# Substitutions in a minibinder against 6-carboxy-5,6,7,8-tetrahydropterin synthase

The binder covered a surface of bacterial 6-carboxy-5,6,7,8-tetrahydropterin synthase where strands, helices and loops presented a mixture of aromatic, small and charged residues. The 91-residue minibinder met this surface with its own strands and adjoining loops. All structures were computer models, and all effects on binding were predicted from them rather than measured.

Target sequence: MPYRIAKTLTIESGHLLTKHRGRCRFPHGHSRTVEVVIAADQLDANDMVCDFKALKHALNEFLDRWDHAFCLNTADPQFAFFQQTYAERVIPFVATDPTSEVMARTIFDTLQRTLQEQAQDPTREYPIPTGVRLERVRVTETATSWAEYSA

Starting binder sequence: GLREELRRLEEELREAAKKIVEKIGKPIMIFIRLSDLSAIIEKPPLSEEEAKRLAEILERIREVRRAMGLDYSAFYHFKFGDLKVMIFIAE

Here is the predicted structure of the unmutated complex.
């Protein structure tokens, strides 16, 4: 059985779903909780999977941009308008709708790459131990509904 | 009636948004969480008074729309010349 730790962050996220046939086609917001779970088969020299500050720092490097921002499919007819008007406040989702499922996978893939890159540098203030793996990412849609990606 | 009250509240919302965006001087996005009548700190940041005022107006709009049997609005987009404001109501 592996050891696991989890970190949860909240973002205020706007989106619309370009392909949706109902109300989600119109812009709307969610207070989303993002939970990430890291696992290891063995603890490090400090008896940890990794320092929680290391995980928090890796997450914040990209999720801070998603906070108070508008996620939008690049194929949406109004994408150029929103991007020109609101600049970096628009988070592009290349030819895909920013559903909770797609957001969870996008966060997973980005965080996995970030952790792998940071594990290459043991001199970091909060190093990432070897053998740490990202197990899953969960993104809430509402207080009672969520989507999860694991690989 | 309820329709006139809604129109009055939406005009109040529009005027409150106008003051904020004119002060900031560029297009902005505002995210408001109504569950605790508080505002989420914005980028760029709103004062506590500005955020509280928006939240109060939005809560009243939600109550009136519910009384009318309408879906509550999750989004407002106002245009003031070149200045624009998106207001997202976060659940």
């Amino acid at each position: 059985m592996p050891y696991r730790i989890a970190k949860t962050l909240t973002i205020e996220s706007g989106h619309l779903l370009t392909k949706h046939r109902g109300r989600c086609r119109f812009p709307h917001g969610h207070s989303r909780t993002v939970e990430v779970v890291i696992a290891a088969d063995q603890l490090d020299a400090n008896d940890m999977v990794c320092d929680f500050k290391a995980l928090k720092h890796a997450l914040n490097e990209f999720l801070d941009r998603w906070d108070h921002a508008f996620c939008l499919n690049t194929a949406d007819p109004q994408f150029a308008f929103f991007q020109q008007t609101y600049a970096e406040r628009v988070i592009p989702f290349v030819a895909t709708d920013p559903t909770s499922e797609v957001m969870a996978r996008t966060i997973f893939d980005t965080l996995q790459r970030t952790l792998q890159e940071q594990a290459q540098d043991p001199t970091r203030e909060y190093p990432i131990p070897t053998g740490v793996r990202l197990e899953r990412v969960r993104v809430t849609e509402t207080a009672t509904s969520w989507a999860e990606y694991s690989a | 009636g309820l329709r006139e009250e809604l129109r009055r509240l939406e005009e109040e919302l529009r005027e409150a948004a106008k003051k904020i965006v004119e002060k900031i001087g560029k297009p902005i996005m505002i995210f408001i969480r109504l569950s605790d009548l508080s505002a989420i700190i914005e980028k760029p940041p709103l004062s506590e008074e500005e955020a509280k005022r928006l939240a109060e107006i939005l809560e009243r709009i939600r109550e009136v729309r519910r009384a009318m049997g309408l879906d509550y609005s999750a989004f407002y987009h106002f245009k003031f010349g070149d200045l624009k404001v998106m207001i997202f109501i976060a659940e």

Each design was compared with its parent sequence, the best design up to that point. All substitutions were in the binder.

## The loop facing target Asp67 and the nearby strands

Glu42 to Lys was expected to enhance affinity greatly. The glutamate, in a binder loop, had only grazed target His68. The lysine packed against that histidine and formed a salt bridge with target Asp67, while binder Lys43 gained a hydrogen bond to the Asp67 backbone. Replacing a negative charge with a positive one beside an acidic residue probably accounted for the gain. This design became the parent sequence.

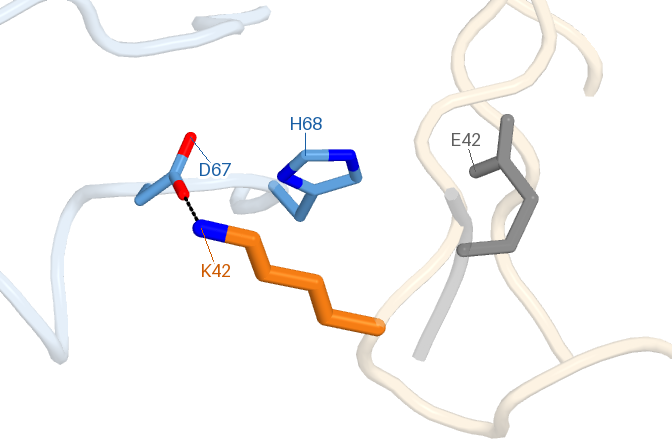
Glu42 to Lys is shown with the old side chain in gray, the new one in orange, and target Asp67 and His68 in blue. Only one of the repeated predictions is pictured each time, with dashes for its possible hydrogen bonds; the description keeps to bonds found in a majority of the models.

Ala90 to Lys, in the fourth strand, was predicted to be strongly deleterious. The alanine had rested against target Gly29 and His30, whereas the lysine lay against Ser31 instead. Its charge found no partner, which may have left the cost of partly removing it from water unpaid. Ala90 was retained.

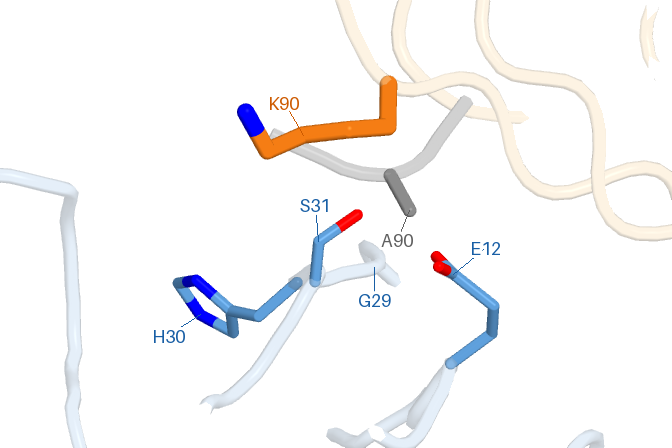
Ala90 to Lys is shown beside target Glu12, Gly29, His30 and Ser31.

Together, Phe31 to Trp and Lys43 to His were expected to reduce affinity sharply. In the first strand, Phe31 had covered target Glu12, Ser13, Gly14, His68 and Ala69, and the larger tryptophan no longer met Ser13 or Gly14. In the loop, His43 leaned on target Arg89 but lacked the lysine's hydrogen bonds to the backbone of target Asp64 and Asp67. Poorer ring fit, the missing bonds or both could have been responsible, and neither substitution was kept.

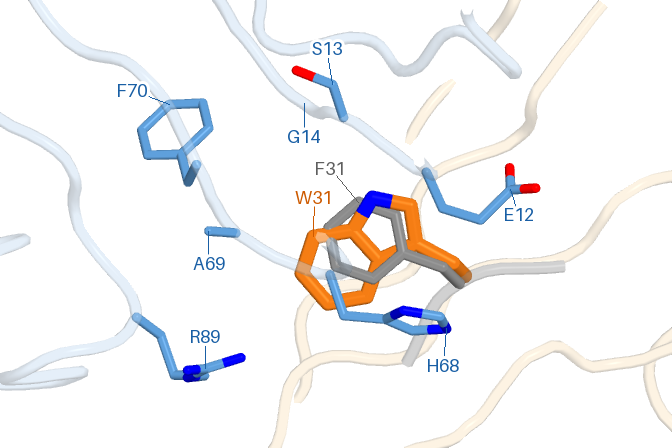
Phe31 to Trp is shown among target Glu12, Ser13, Gly14, His68 and Ala69.

A design combining Phe31 to Leu with His77 to Asn was predicted to be highly deleterious. The leucine made a backbone hydrogen bond to target His68 but gave up Gly14 and Ala69. In the third strand, His77 had packed against target Phe81 and hydrogen-bonded to Tyr86, while the asparagine scarcely reached Tyr86. Binder Met29 also lost contact with target Arg89. Both smaller side chains seemed to fill their sites less well, although their effects could not be separated. The parent sequence was unchanged.

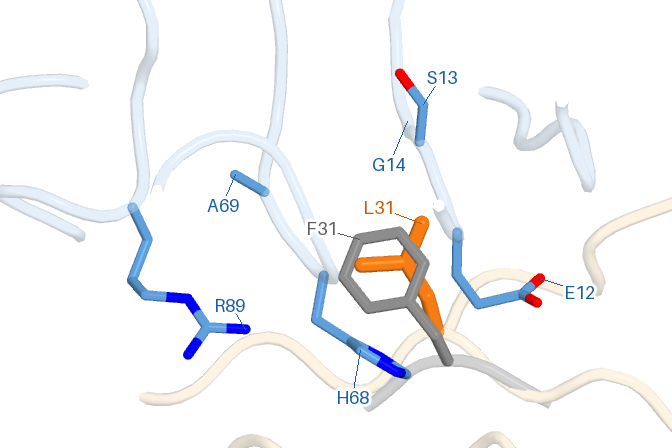
Phe31 to Leu is shown with target Glu12, Ser13, Gly14, His68, Ala69 and Arg89.

Lys43 to Pro was expected to reduce affinity and was not adopted. The lysine's hydrogen bonds to the backbone of target Asp64 and Asp67 disappeared, and the proline made no lasting contact. Binder Ala90 also lost its packing against target His30. Proline cannot donate a hydrogen bond and restricts the backbone, so it may have both detached and reshaped the loop.

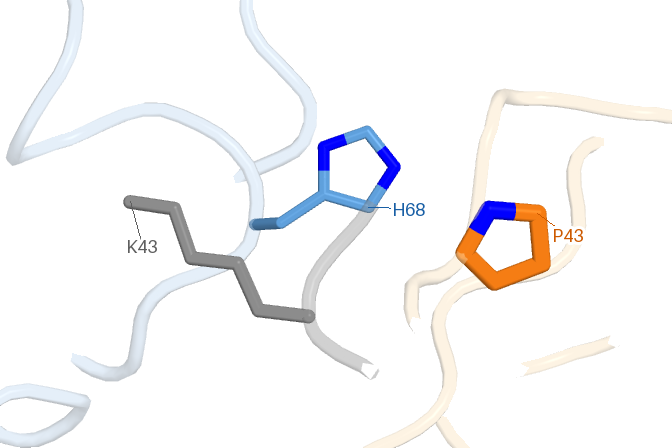
Lys43 to Pro is shown near target His68, with the old binder superimposed on the new pose.

## The fourth strand and its surroundings

Ala90 to Tyr was predicted to be beneficial. The tyrosine preserved the alanine's contacts with target Gly29 and His30, extended the packing to Glu12 and Ser31, and hydrogen-bonded to Glu12. Size alone was therefore unlikely to explain the earlier result with lysine. The site appeared to suit an uncharged ring with a polar tip, and Tyr90 joined Lys42 in the parent sequence.

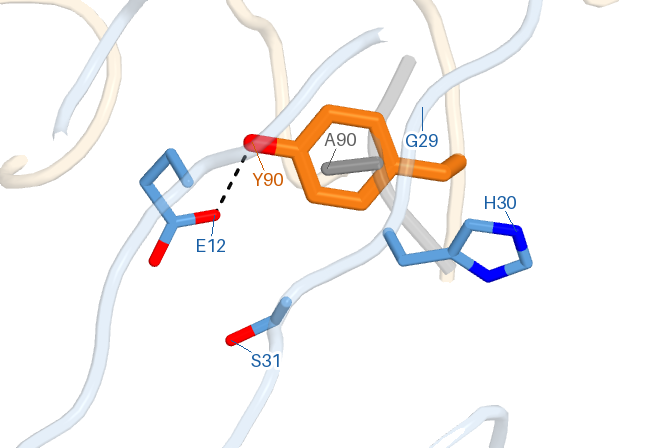
Ala90 to Tyr is shown against target Glu12, Gly29, His30 and Ser31.

Met86 to Lys was expected to reduce affinity severely. The methionine had nestled against target Phe70, Phe82 and Tyr86. The variant could not be placed reliably on the target, so its contacts were unknown. A plausible explanation was that this aromatic patch accommodated a flexible nonpolar chain but not a charged one of similar length. Met86 was kept.

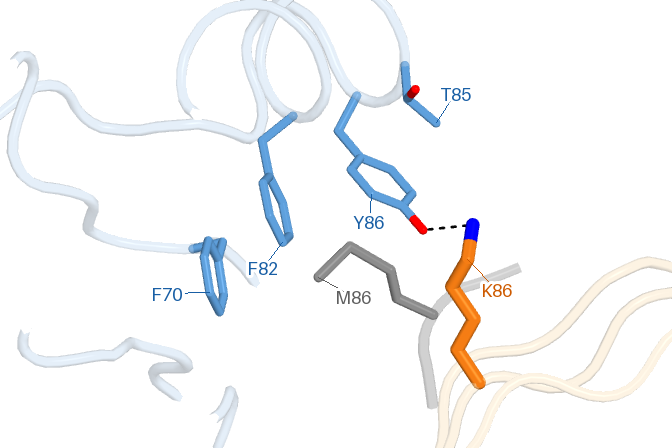
Met86 to Lys is shown with target Phe70, Phe82, Thr85 and Tyr86.

The pairing of Ile40 to Ser with Lys84 to Tyr was expected to enhance affinity. Ile40, in the second strand, had made no consistent contact in the parent sequence, whereas the serine hydrogen-bonded to target His68. In the fourth strand, Tyr84 kept the lysine's contacts with target Phe81 and Thr85 and added Tyr86. Binder Lys42 gained a salt bridge to target Asp64, a hydrogen bond to its backbone and packing against Arg89. In exchange, binder Phe31 lost target Gly14, and binder Arg33 and Lys43 lost hydrogen bonds to target Ser31 and the Asp64 backbone, respectively. The new polar contacts and the broader aromatic packing could each have helped, so neither substitution could be credited alone. Both were carried forward.

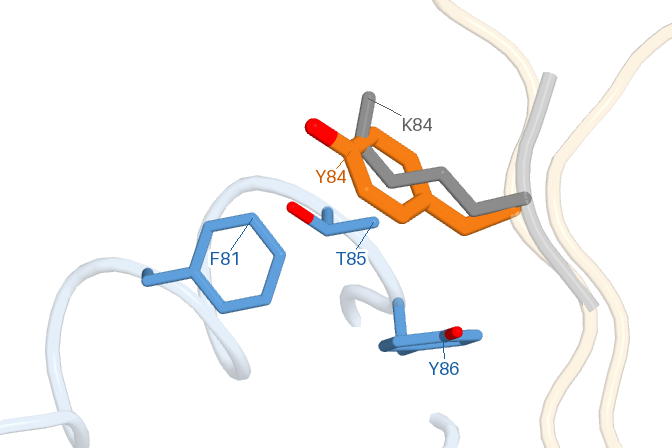
Lys84 to Tyr is shown beside target Phe81, Thr85 and Tyr86.

Tyr90 to Lys was predicted to be markedly deleterious and was set aside. Of the tyrosine's contacts with target Glu12, Gly29, His30 and Ser31, only that with Gly29 survived. Other contacts shifted too: binder Ser40 lost its bond to target His68, while binder Lys43 gained a salt bridge to target Asp64. Lysine at position 90 again formed no salt bridge with target Glu12, suggesting that a nearby opposite charge was of little use without suitable geometry.

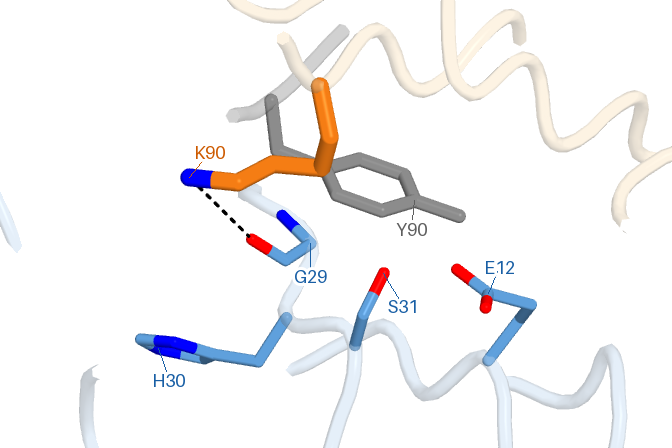
Tyr90 to Lys is shown with target Glu12, Gly29, His30 and Ser31.

## The sheet face over target Phe70 and Glu12

Met29 to Asp, in the first strand, was expected to reduce affinity greatly. The methionine had lain against target Ala69, Phe70, Tyr86 and Arg89, and no dependable binding arrangement emerged for the variant. A short, charged side chain probably could not replace this largely nonpolar packing, even with an arginine nearby. The methionine was retained.

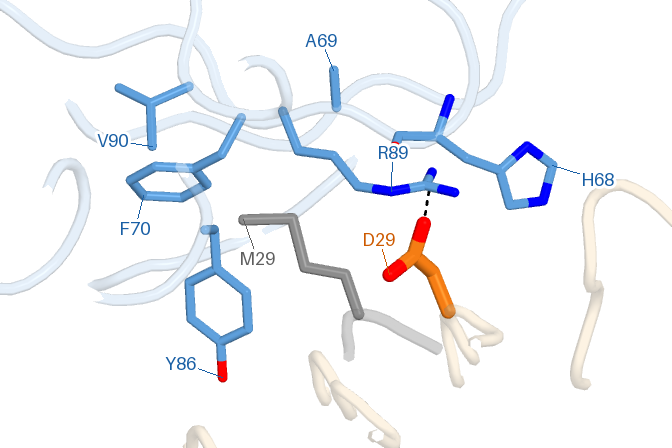
Met29 to Asp is shown among target His68, Ala69, Phe70, Tyr86, Arg89 and Val90.

Tyr90 to Pro was predicted to be deleterious. The proline still touched target Glu12, Gly29 and His30, but lacked the hydrogen bond to Glu12 and the contact with Ser31. Binder Ser40 and Lys42 lost their bonds to target His68 and Asp64, respectively, although others appeared, including one from binder Arg33 to target Ser31. The missing hydroxyl and proline's poor fit to strand geometry may both have contributed. The parent sequence kept its tyrosine.

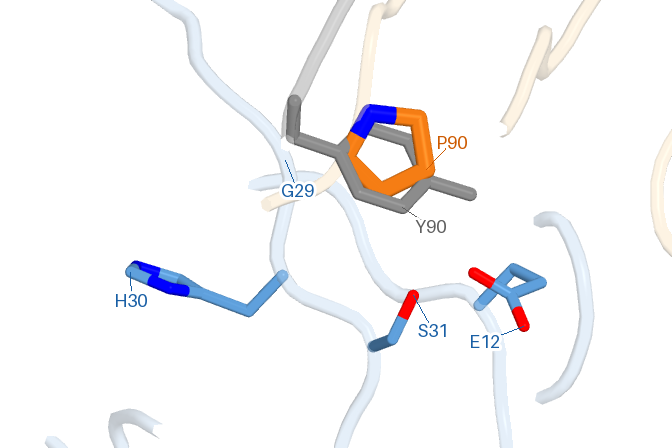
Tyr90 to Pro is shown next to target Glu12, Gly29, His30 and Ser31.

Phe31 to Leu and Arg33 to Phe, both in the first strand, were jointly expected to reduce affinity substantially. Phe31 had packed against target Glu12, Ser13, His68 and Ala69, and Arg33 had formed a salt bridge with Glu12. The variant's position on the target was too uncertain to assign contacts. Loss of the ring at position 31, the charge at position 33 or both may have been the cause, and the pair was dropped.

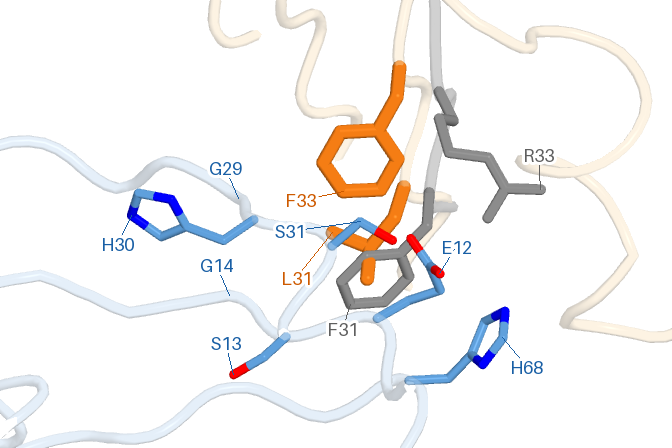
Phe31 to Leu and Arg33 to Phe are shown near target Glu12, Ser13, Ser31 and His68, with the variant superimposed on the earlier design's pose.

The design carrying Arg33 to Ala and Phe75 to Leu was predicted to be deleterious. The alanine only brushed target Glu12 and Ser31, and the salt bridge to Glu12 was gone. In the third strand, Leu75 still met target Pro27, as the phenylalanine had. Among other shifts, binder Ser40 lost its bond to target His68, and binder Lys43 approached the like-charged target Arg89. The lost salt bridge offered the simplest explanation, but an effect of Leu75 could not be excluded. Neither substitution was retained.

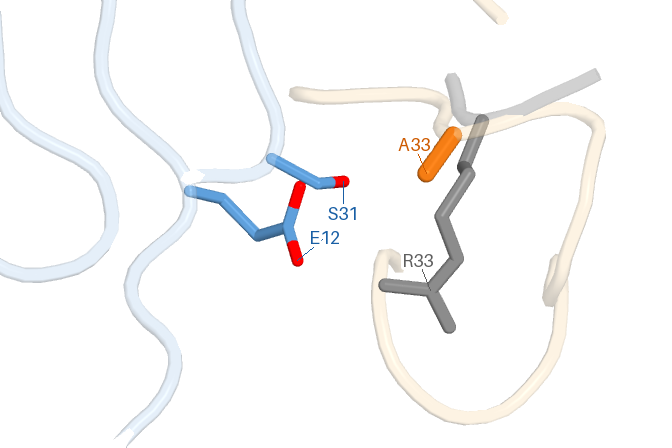
Arg33 to Ala is shown beside target Glu12 and Ser31.

Phe88 to Ala, in the fourth strand, was expected to reduce affinity. The ring had spanned target Gly14, Pro27, His28, Gly29 and Phe70, whereas the alanine made only glancing contact with Gly29. Binder His77 also lost its packing against target Phe82. Glycines leave the backbone open to a flat ring, and a methyl group was probably too small to cover that surface. Phe88 stayed in place.

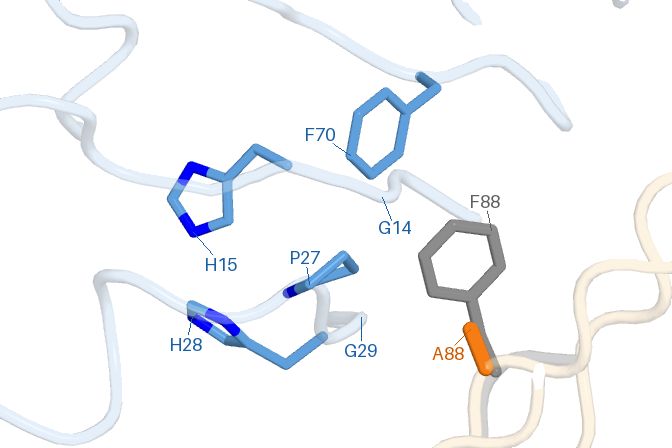
Phe88 to Ala is shown with target Gly14, His15, Pro27, His28, Gly29 and Phe70.

Tyr90 to Ser was predicted to be deleterious and was not carried forward. The serine hydrogen-bonded to target Glu12 and Ser31 but packed only against His30. As with proline, binder Arg33 gained a bond to target Ser31, while binder Ser40 lost its bond to target His68. Because a hydroxyl still reached Glu12, the result suggested that the tyrosine's value also lay in the surface covered by its ring.

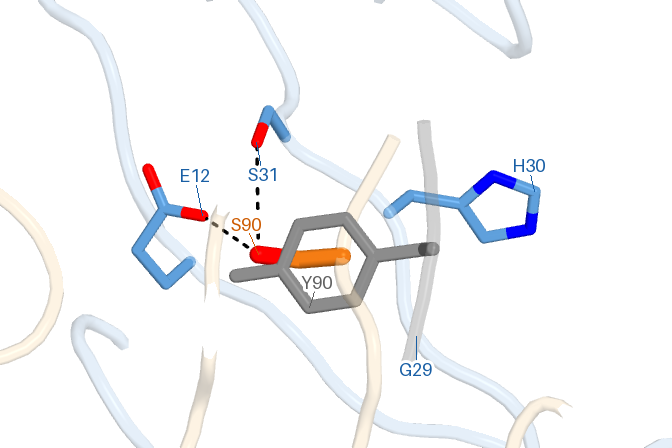
Tyr90 to Ser is shown against target Glu12, Gly29, His30 and Ser31.

## The interface as a whole

The best design combined Ile40 to Ser, Glu42 to Lys, Lys84 to Tyr and Ala90 to Tyr. Together these were expected to enhance affinity greatly over the starting binder, and the interface was modelled with confidence.

Final binder sequence: GLREELRRLEEELREAAKKIVEKIGKPIMIFIRLSDLSASIKKPPLSEEEAKRLAEILERIREVRRAMGLDYSAFYHFKFGDLYVMIFIYE

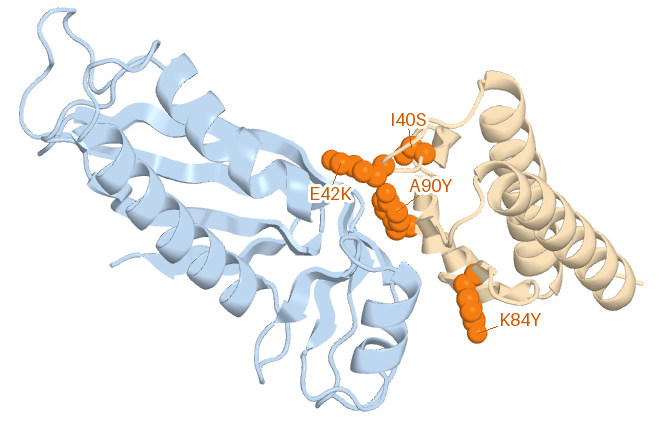
The final complex is shown with the target in pale blue, the binder in pale orange and the side chains that differ from the start as orange spheres.

The predictions favored a binder sheet with a broad nonpolar and aromatic face. Binder Met29 and Met86 lay against the patch around target Phe70 and Tyr86, and binder Phe88 covered the surface around target Gly14 and Gly29. At binder position 90, tyrosine did best of the residues tried, combining wide packing with a hydrogen bond to target Glu12. Beside this face, a lysine at binder position 42 suited the acidic target residues Asp64 and Asp67. Support for binder Phe31, His77 and Tyr84 as packing rings, and for Arg33 and Ser40 as polar partners of target Glu12 and His68, came from paired substitutions and was less certain.

The predictions disfavored aspartate at binder position 29, glutamate at 42, lysine at 86 or 90, proline at 43 or 90, and small side chains in place of the rings at 88 and 90. Overall, they favored uncharged, space-filling side chains over the target's aromatic and glycine-lined surfaces, with charges placed where they could reach an opposite charge.